Side-chain recognition of a Sphingomonas STAS/SEC14 protein by an antibody Fv

The target was a STAS/SEC14 domain-containing protein from an unclassified Sphingomonas, possibly a single domain of it.

Target sequence: MNGTFDIVVDADRDLVVMRLAGFFDADTLGRFLAARAVAARQLRCGPNRHLSLTDISAISIQAQDMVAAFGAVLADPSFRSRRLAFVVATSLARVQLRRALGRRIDHDVAFFTDHAAAMRWLLTADARQVAA

Starting antibody Fv, numbered sequentially along each chain: VH: EVKLHQSGAELVNPGASVKISCKAPGYTSRIPRVEWVKQRPGHGLEWIGEIDVEYGATNYNEKFKDKATFTADTSSNTAYMQLSSLTSDDSAVYYCAKNRLGYWGQGTTVTVSS VL: DIELTQSPSSMYASLGERVTITCKASQDIDKALNWFQQKPGKSPKTLIYHADRLQDGVPSRFSGSGSGQDYSLIISSLEFEDMGIYYCLQSYSDPYTFGGGTKLELK

The two are predicted to dock like this:
């Protein structure tokens, strides 16, 4: 029920893997952003040169103000990664994410239901950026 | 400190193929991302490409895409690079490396005879 | 491909001297630059990553600086074991490319 998050950095792959689950409130979002900032210090690449996998397959439907807050985070250039893969469980979550991303950019973002597929896409340098 | 061990020196005929191995220690639970570099005397260093051993993702320098083929064996923590259709230009020392070229193998000398 | 031009191609320096080696990229590479040392018959050894971050186990007399297209490796006080060839590498875009090297010899 309560919002949870997990952040793992794989510095060898220039990769940040995040898992978000449950219902987020502003306090949990704040803790997540702080934890992500600390975790990002483990990266060996420069800002915005890392890969991101965000697994939200266990996330609950969020309140409107939290959807807006997540959208603001995704739009912030300081948090942008070179490529971003989402692992999603439902088409509704995918639609909500596409709506939140549509004003920022969409050529370096892809959506998956399978973690290994997302990782393969992120790790292939010649892969074309394909908006899902 | 993880040390990479490469297979030994190779003396081969033009037109042949050679397969170089790069092994990470067995105590490593995750298979590393392995990068390959060529060094010829007087020509410096050239990045050949990389393979992610766990996911099989490969990235080749276009210059080497028809020359080098990366494979891996996850059960032995071993990455391989095969060089095909060898010519004298392929005579070099070849290195494998991990952690964004942070840790290097000892090198494998390939000599293509005339 | 992004070209890296190292200067000088070779140099002589005395023990205790401050040594500066430069690397110029053909485009902005946003600090995606590493420095390596290679001694005769040995594998390259990473000194600096991300332009100015010291690799673990590398002596603090080594430092890096720069941004955009212009980068430098600095040895604050040259020691005998610092002789060898130094390379820069860009990891901004594929293919990754190396500079031509700088040979550092004792005067």
């Amino acid at each position: 029920m309560n919002g949870t998050f997990d952040i793992v950095v794989d510095a060898d792959r220039d990769l940040v893997v995040m898992r978000l689950a449950g219902f987020f409130d502003a306090d949990t979002l704040g803790r997540f952003l702080a934890a992500r900032a600390v975790a990002a210090r483990q990266l060996r690449c420069g800002p915005n040169r890392h890969l991101s996998l965000t697994d939200i397959s266990a996330i609950s439907i969020q309140a409107q103000d939290m959807v807006a807050a997540f959208g603001a985070v995704l739009a912030d250039p300081s948090f942008r990664s070179r490529r971003l893969a989402f692992v999603v469980a439902t088409s509704l979550a995918r639609v909500q994410l596409r709506r939140a991303l549509g004003r920022r950019i969409d050529h370096d973002v892809a959506f998956f239901t399978d973690h290994a597929a997302a990782m393969r896409w992120l790790l292939t340098a010649d892969a074309r950026q394909v908006a899902a | 400190e993880v040390k990479l061990h490469q297979s030994g020196a190779e003396l081969v005929n033009p037109g042949a193929s050679v397969k170089i191995s790069c092994k990470a220690p067995g105590y490593t639970s995750r298979i590393p991302r392995v990068e390959w570099v060529k060094q010829r005397p007087g020509h410096g260093l050239e990045w050949i490409g990389e393979i992610d051993v766990e996911y099989g993702a490969t990235n080749y320098n276009e210059k080497f895409k028809d020359k080098a083929t990366f494979t891996a064996d996850t059960s032995s923590n071993t990455a391989y690079m095969q060089l095909s259709s060898l010519t004298s230009d392929d005579s070099a020392v070849y290195y494998c490396a991990k952690n964004r070229l942070g840790y290097w193998g000892q090198g494998t000398t390939v000599t293509v005879s005339s | 491909d992004i070209e890296l031009t190292q200067s000088p191609s070779s140099m002589y320096a005395s023990l205790g001297e401050r040594v500066t080696i430069t690397c110029k990229a053909s485009q902005d590479i946003d600090k995606a630059l590493n420095w390596f040392q290679q001694k005769p018959g040995k594998s390259p050894k990473t000194l600096i990553y991300h332009a100015d971050r010291l690799q673990d186990g590398v002596p603090s007399r080594f430092s890096g600086s720069g941004s955009g297209q212009d980068y430098s490796l600095i040895i604050s006080s040259l020691e005998f074991e610092d002789m060898g060839i130094y390379y820069c590498l860009q990891s901004y875009s594929d293919p990754y490319t190396f500079g031509g090297g700088t040979k550092l010899e004792l005067k």

All structures and binding outcomes described here were predicted by computation, and none was measured.

The first trial combined heavy-chain P32F with light-chain D30Y. The proline had no steady contact with the target, and the aspartate only grazed target P47 and R49. The variant was assessed against the starting design, the first incumbent, and its predicted binding was judged worse. The new phenylalanine brushed target R13, the tyrosine lay against target G46 and P47, and light-chain H50 gained contact with target R44. However, light-chain R53 lost its hydrogen bond to the backbone of target L43. The added bulk may have disturbed the fit along this target loop, though neither substitution could be blamed individually. Both were discarded.

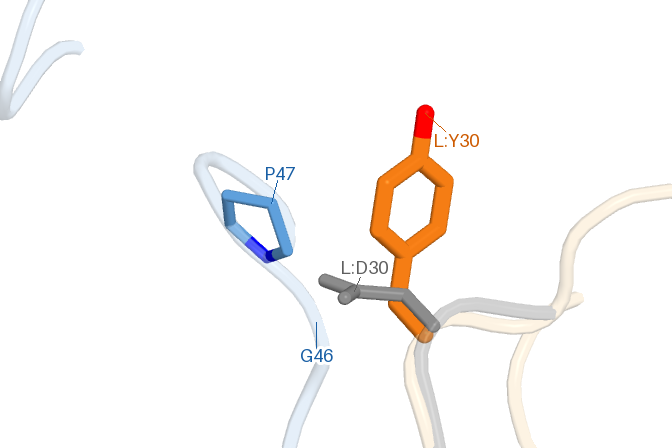
Light-chain D30Y beside target G46 and P47, with the old binder laid onto the new pose, the old side chain in gray, the new one in orange and target residues in blue. The close-ups each come from a single predicted structure, whose polar contacts are dashed; only those that persist from model to model count as bonds in the text.

The second trial paired heavy-chain E54Y with heavy-chain K98R. E54, in CDR-H2, formed a salt bridge with target R13, whereas K98 had no lasting contact. Given these substitutions, the model expected greatly diminished binding. The variant could not be placed reliably on the target, so its contacts were unknown. Tyrosine cannot supply the negative charge that paired with R13, which offered a likely explanation, although K98R might also have disturbed CDR-H3. The incumbent was retained.

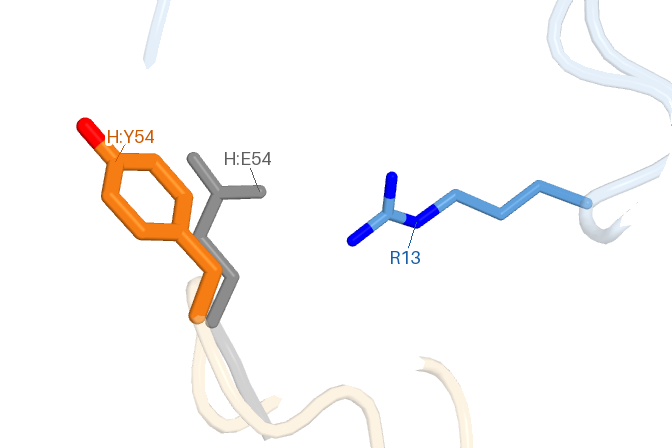
Heavy-chain E54Y shown with target R13.

The third trial introduced heavy-chain R33K and light-chain Y49R. R33 lightly touched target D12 and R13, and Y49, a framework residue, rested against target R44. The binder bearing this pair underperformed the incumbent in the prediction and was set aside. No dependable arrangement of the complex emerged. Exchanging an aromatic ring for a positive charge beside R44 could have replaced favorable packing with repulsion, but the shorter lysine at heavy-chain position 33 might have contributed too.

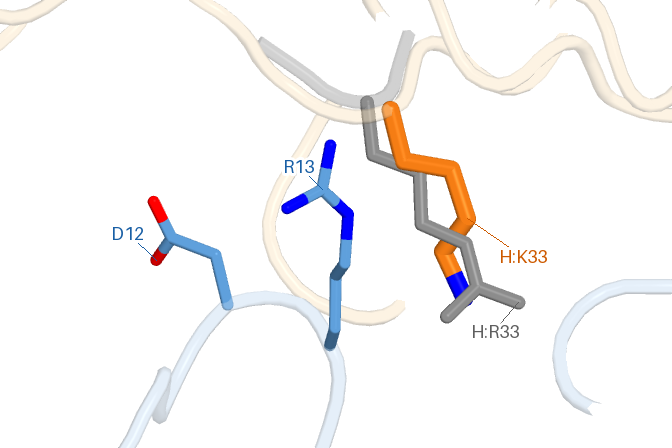
Heavy-chain R33K shown with target D12 and R13.

The fourth trial made heavy-chain N59D and heavy-chain R100N. N59 hydrogen-bonded to the backbone of target L123 and A125 and lay against T124 and A125. R100, in CDR-H3, leaned on target D14 and formed a salt bridge with it. Predicted affinity after the two substitutions was reduced, and the binding geometry became uncertain. Either change could have been responsible, since aspartate lacks the amide group with which asparagine donates hydrogen bonds, and asparagine lacks the charge needed to pair with D14. Neither was kept.

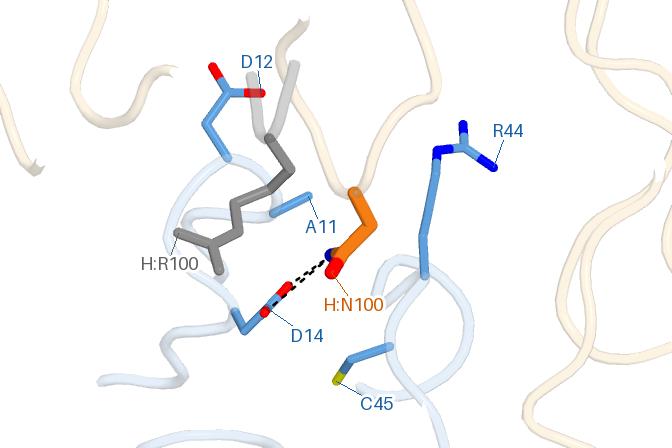
Heavy-chain R100N among target A11, D12, D14, R44 and C45.

The fifth trial joined heavy-chain R30G to heavy-chain Y55H. R30 formed a salt bridge with target D10 while sitting near the like charge of target R13. Y55, in CDR-H2, nestled against target R13, A116, M119 and L123 and shared a backbone hydrogen bond with R120. Set against the incumbent, the variant was judged far worse in predicted binding and was rejected. The model found no trustworthy placement for it. Glycine removed a charge partner, and the smaller, more polar histidine probably covered the helical patch poorly, but the two effects could not be separated.

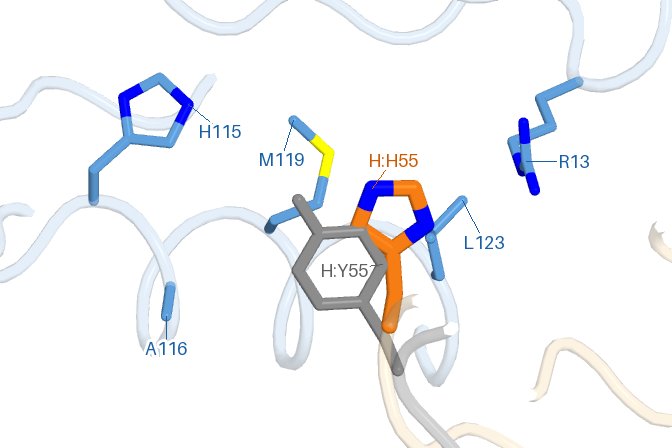
Heavy-chain Y55H shown with target R13, H115, A116, M119 and L123.

The sixth trial tested heavy-chain Y55I alone, replacing the same tyrosine that lay between target R13 and the helix carrying A116, M119 and L123. With isoleucine there, the model expected sharply diminished binding, and the tyrosine stayed. The complex again lacked a reliable structure. Because this substitution stood alone, it showed that a hydrophobic side chain was not automatically sufficient. The site appeared to need the reach and broad, flat face of tyrosine, which neither a branched aliphatic group nor the smaller histidine ring would reproduce.

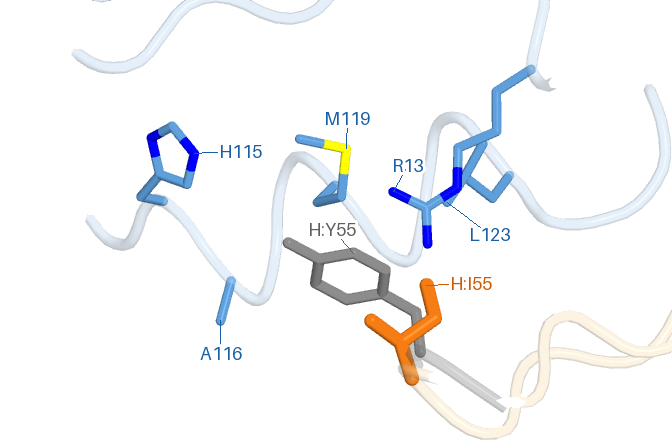
Heavy-chain Y55I shown with target R13, H115, A116, M119 and L123.

The seventh trial made light-chain Q55E in CDR-L2, where the glutamine hydrogen-bonded to target R44. The binder bearing Q55E was predicted to outperform the incumbent and took its place. The hydrogen bond had become a salt bridge. Glutamate has almost the same length and shape as glutamine, so it probably added electrostatic attraction to a contact whose geometry was already suitable.

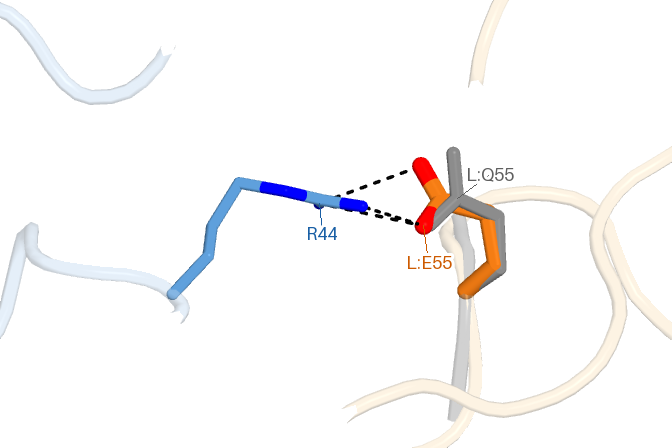
Light-chain Q55E shown with target R44.

The eighth trial applied light-chain E55T to the new incumbent, replacing the glutamate paired with target R44. Computed affinity after E55T was reduced, so the glutamate was carried forward. Threonine made no steady contact. Light-chain H50 acquired a hydrogen bond to the R44 backbone, but heavy-chain Y55 lost its packing against target R13, as did heavy-chain R100 against target D14. Together, the residues tried at this position suggested that a side chain had to be long enough to reach R44 and did best when it was also negative.

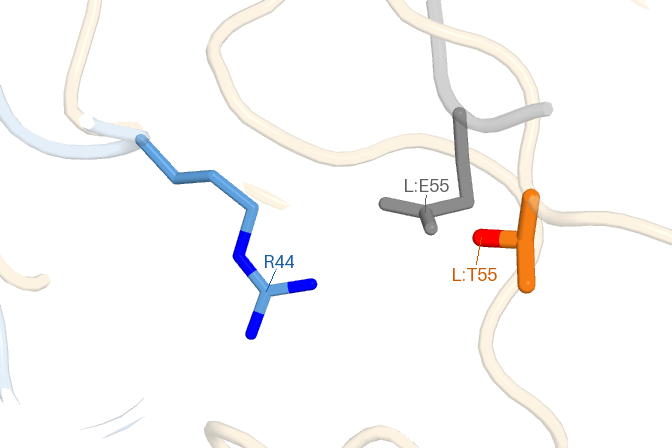
Light-chain E55T shown with target R44.

The ninth trial examined heavy-chain A57V in CDR-H2, where the alanine touched target L123. In comparison with the incumbent, its predicted binding was judged better, and the variant became the incumbent. Valine kept the L123 contact and extended to target R120 and T124. Light-chain D94 also came to rest against target A125, while heavy-chain N59 gave up its contact with T124. The added methyl groups probably filled spare room at the end of the target helix, covering nonpolar surface that alanine was too small to reach.

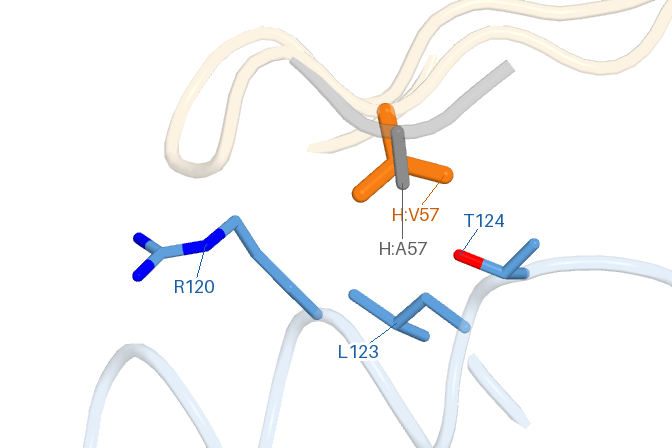
Heavy-chain A57V shown with target R120, L123 and T124.

The tenth trial made light-chain Y92F in CDR-L3. The tyrosine lay against target R49 and engaged it through a backbone hydrogen bond. Given Y92F, the model expected essentially unaltered binding, and the substitution was not adopted. Phenylalanine preserved both interactions. The ring and the main chain apparently did the work here, leaving the hydroxyl dispensable.

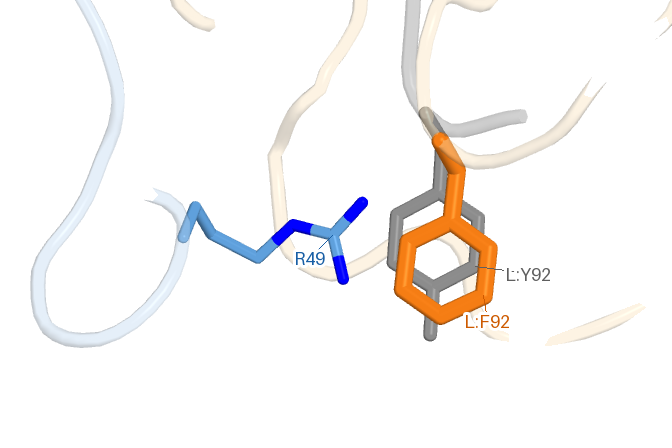
Light-chain Y92F shown with target R49.

The eleventh trial combined heavy-chain P32H with heavy-chain D52G. P32 skimmed target D12 and R13, while D52, in CDR-H2, formed a salt bridge with R13 and touched target L123. This binder underperformed the incumbent in the model and was dropped. Histidine lay against R13 and made a backbone hydrogen bond with D12, but glycine held no steady contact and the antibody shifted on the target. Heavy-chain R33 gained a salt bridge with target D14, and heavy-chain Y55 slid from target R13, A116 and M119 toward R120 and T124. Losing the aspartate may have loosened the arrangement that seated the tyrosine, although the histidine could also have driven the movement.

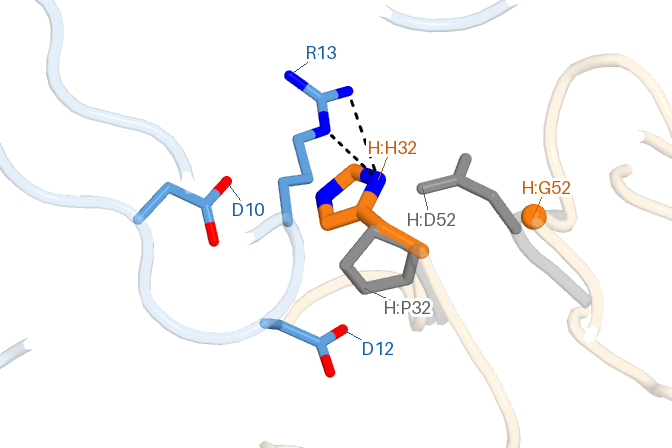
Heavy-chain P32H and D52G near target D10, D12 and R13, with the old binder laid onto the new pose.

The twelfth trial paired heavy-chain D52M with light-chain H50Q. The aspartate was again the one contacting target R13 and L123, and the histidine rested on target G46. Predicted affinity after these substitutions was greatly reduced, and neither was retained. Methionine only grazed R13 and L123, while glutamine hydrogen-bonded to the backbone of target C45. The antibody shifted, bringing heavy-chain P32 against target D12 and R13. Heavy-chain R33 traded a hydrogen bond to the D12 backbone for a salt bridge with target D14, and heavy-chain Y55 left target R13 and A116. Both variants lacking D52 had thus displaced the tyrosine, which suggested that the aspartate helped set the binding orientation, although each carried a second substitution.

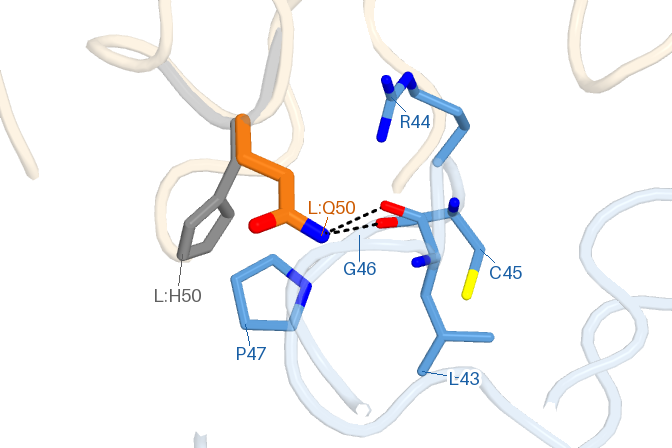
Light-chain H50Q beside target L43, R44, C45, G46 and P47, with the old binder laid onto the new pose.

The thirteenth trial made heavy-chain R100K, replacing the arginine that paired with target D14. The variant was weighed against the incumbent, and its predicted binding was judged equivalent, so arginine remained. Lysine maintained the salt bridge. A positive charge on a long side chain seemed to be enough, a reading consistent with the poorer result for the earlier pair that put neutral asparagine here.

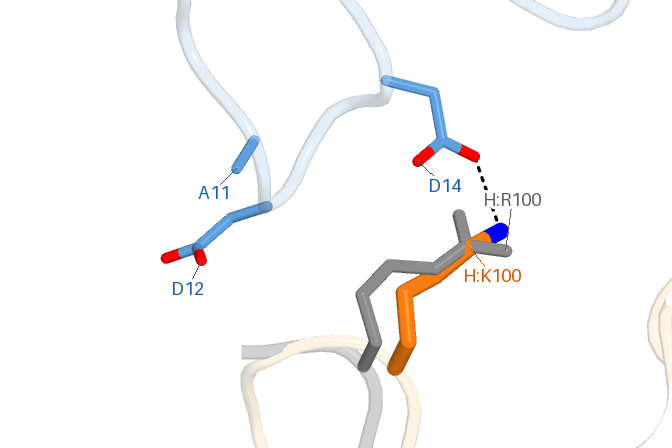
Heavy-chain R100K shown with target A11, D12 and D14.

The fourteenth trial tested light-chain Y49F at the framework tyrosine lying against target R44. With this substitution the model expected little change in binding, and the incumbent stood. Phenylalanine kept the R44 contact, although heavy-chain N99 lost its contact with target D12. An aromatic face, which can interact favorably with arginine, probably mattered more than the hydroxyl. The earlier variant with arginine at this position had lacked such a face.

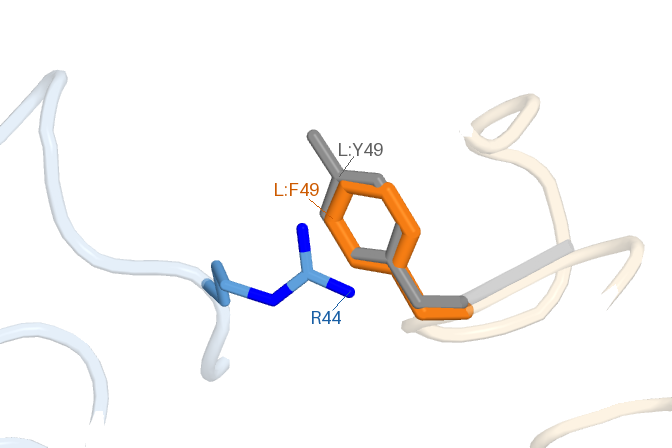
Light-chain Y49F shown with target R44.

The fifteenth trial made light-chain D30E in CDR-L1, where the aspartate had only a glancing contact with target R49. The binder bearing D30E was predicted to perform much like the incumbent and did not replace it. Glutamate remained just as marginal and formed no salt bridge. A nearby opposite charge apparently offered little when the side chains did not engage.

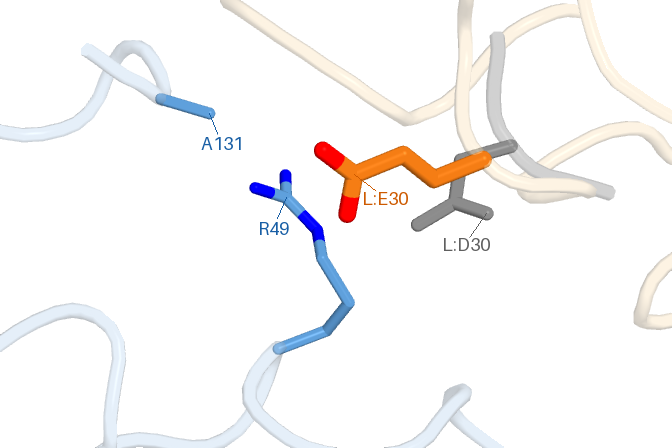
Light-chain D30E shown with target R49 and A131.

The sixteenth trial combined heavy-chain G102R with light-chain D94Q. The glycine, in CDR-H3, had no steady target contact, and the aspartate, in CDR-L3, lay against target A125. Predicted affinity after the pair was improved, and both substitutions were carried forward. Glutamine kept the A125 contact, and the new arginine settled against target R44 despite their like charges. Arginines can stack, and light-chain E55 may have offset the repulsion, while a neutral glutamine may have suited the nonpolar A125 better than a charged residue. The contacts did not settle which substitution produced the gain.

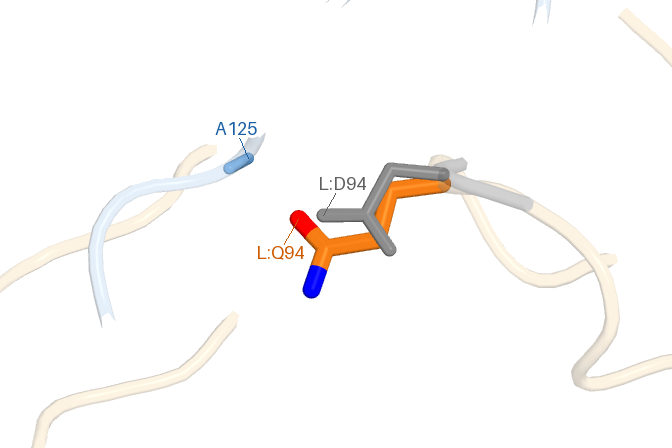
Light-chain D94Q shown with target A125.

That variant was the best design overall. It differed from the start by heavy-chain A57V and G102R and light-chain Q55E and D94Q, and it was predicted to bind far better, with a confidently modelled interface.

Final design: VH: EVKLHQSGAELVNPGASVKISCKAPGYTSRIPRVEWVKQRPGHGLEWIGEIDVEYGVTNYNEKFKDKATFTADTSSNTAYMQLSSLTSDDSAVYYCAKNRLRYWGQGTTVTVSS VL: DIELTQSPSSMYASLGERVTITCKASQDIDKALNWFQQKPGKSPKTLIYHADRLEDGVPSRFSGSGSGQDYSLIISSLEFEDMGIYYCLQSYSQPYTFGGGTKLELK

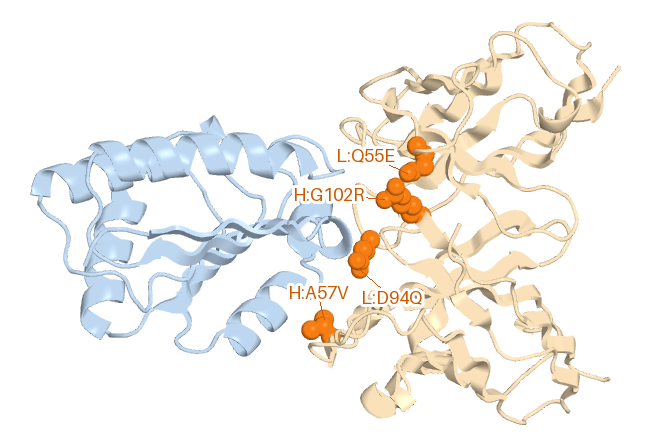
The whole final complex, with the target in pale blue, the binder in pale orange and the side chains that differ from the start as orange spheres.

Against this target, the predictions favored a binder built around CDR-H2. Heavy-chain position 55 called for tyrosine across target R13, A116, M119 and L123, and position 57 did better with valine than alanine against target R120, L123 and T124. Acidic heavy-chain D52 and E54 paired with target R13, and heavy-chain N59 hydrogen-bonded to the backbone of target L123 and A125. All three appeared worth preserving, though they were changed only in combinations. Heavy-chain position 100 accepted either arginine or lysine opposite target D14.

On the light chain, the predictions favored glutamate at position 55 to meet target R44, and either tyrosine or phenylalanine at positions 49 and 92, facing target R44 and R49 respectively. Heavy-chain R102 and light-chain Q94 were supported only as a pair. The changes to avoid were those that removed the charge partners of target R13, D14 or R44, replaced heavy-chain Y55 with a smaller side chain, or gained peripheral contacts while pulling that tyrosine off its helical patch.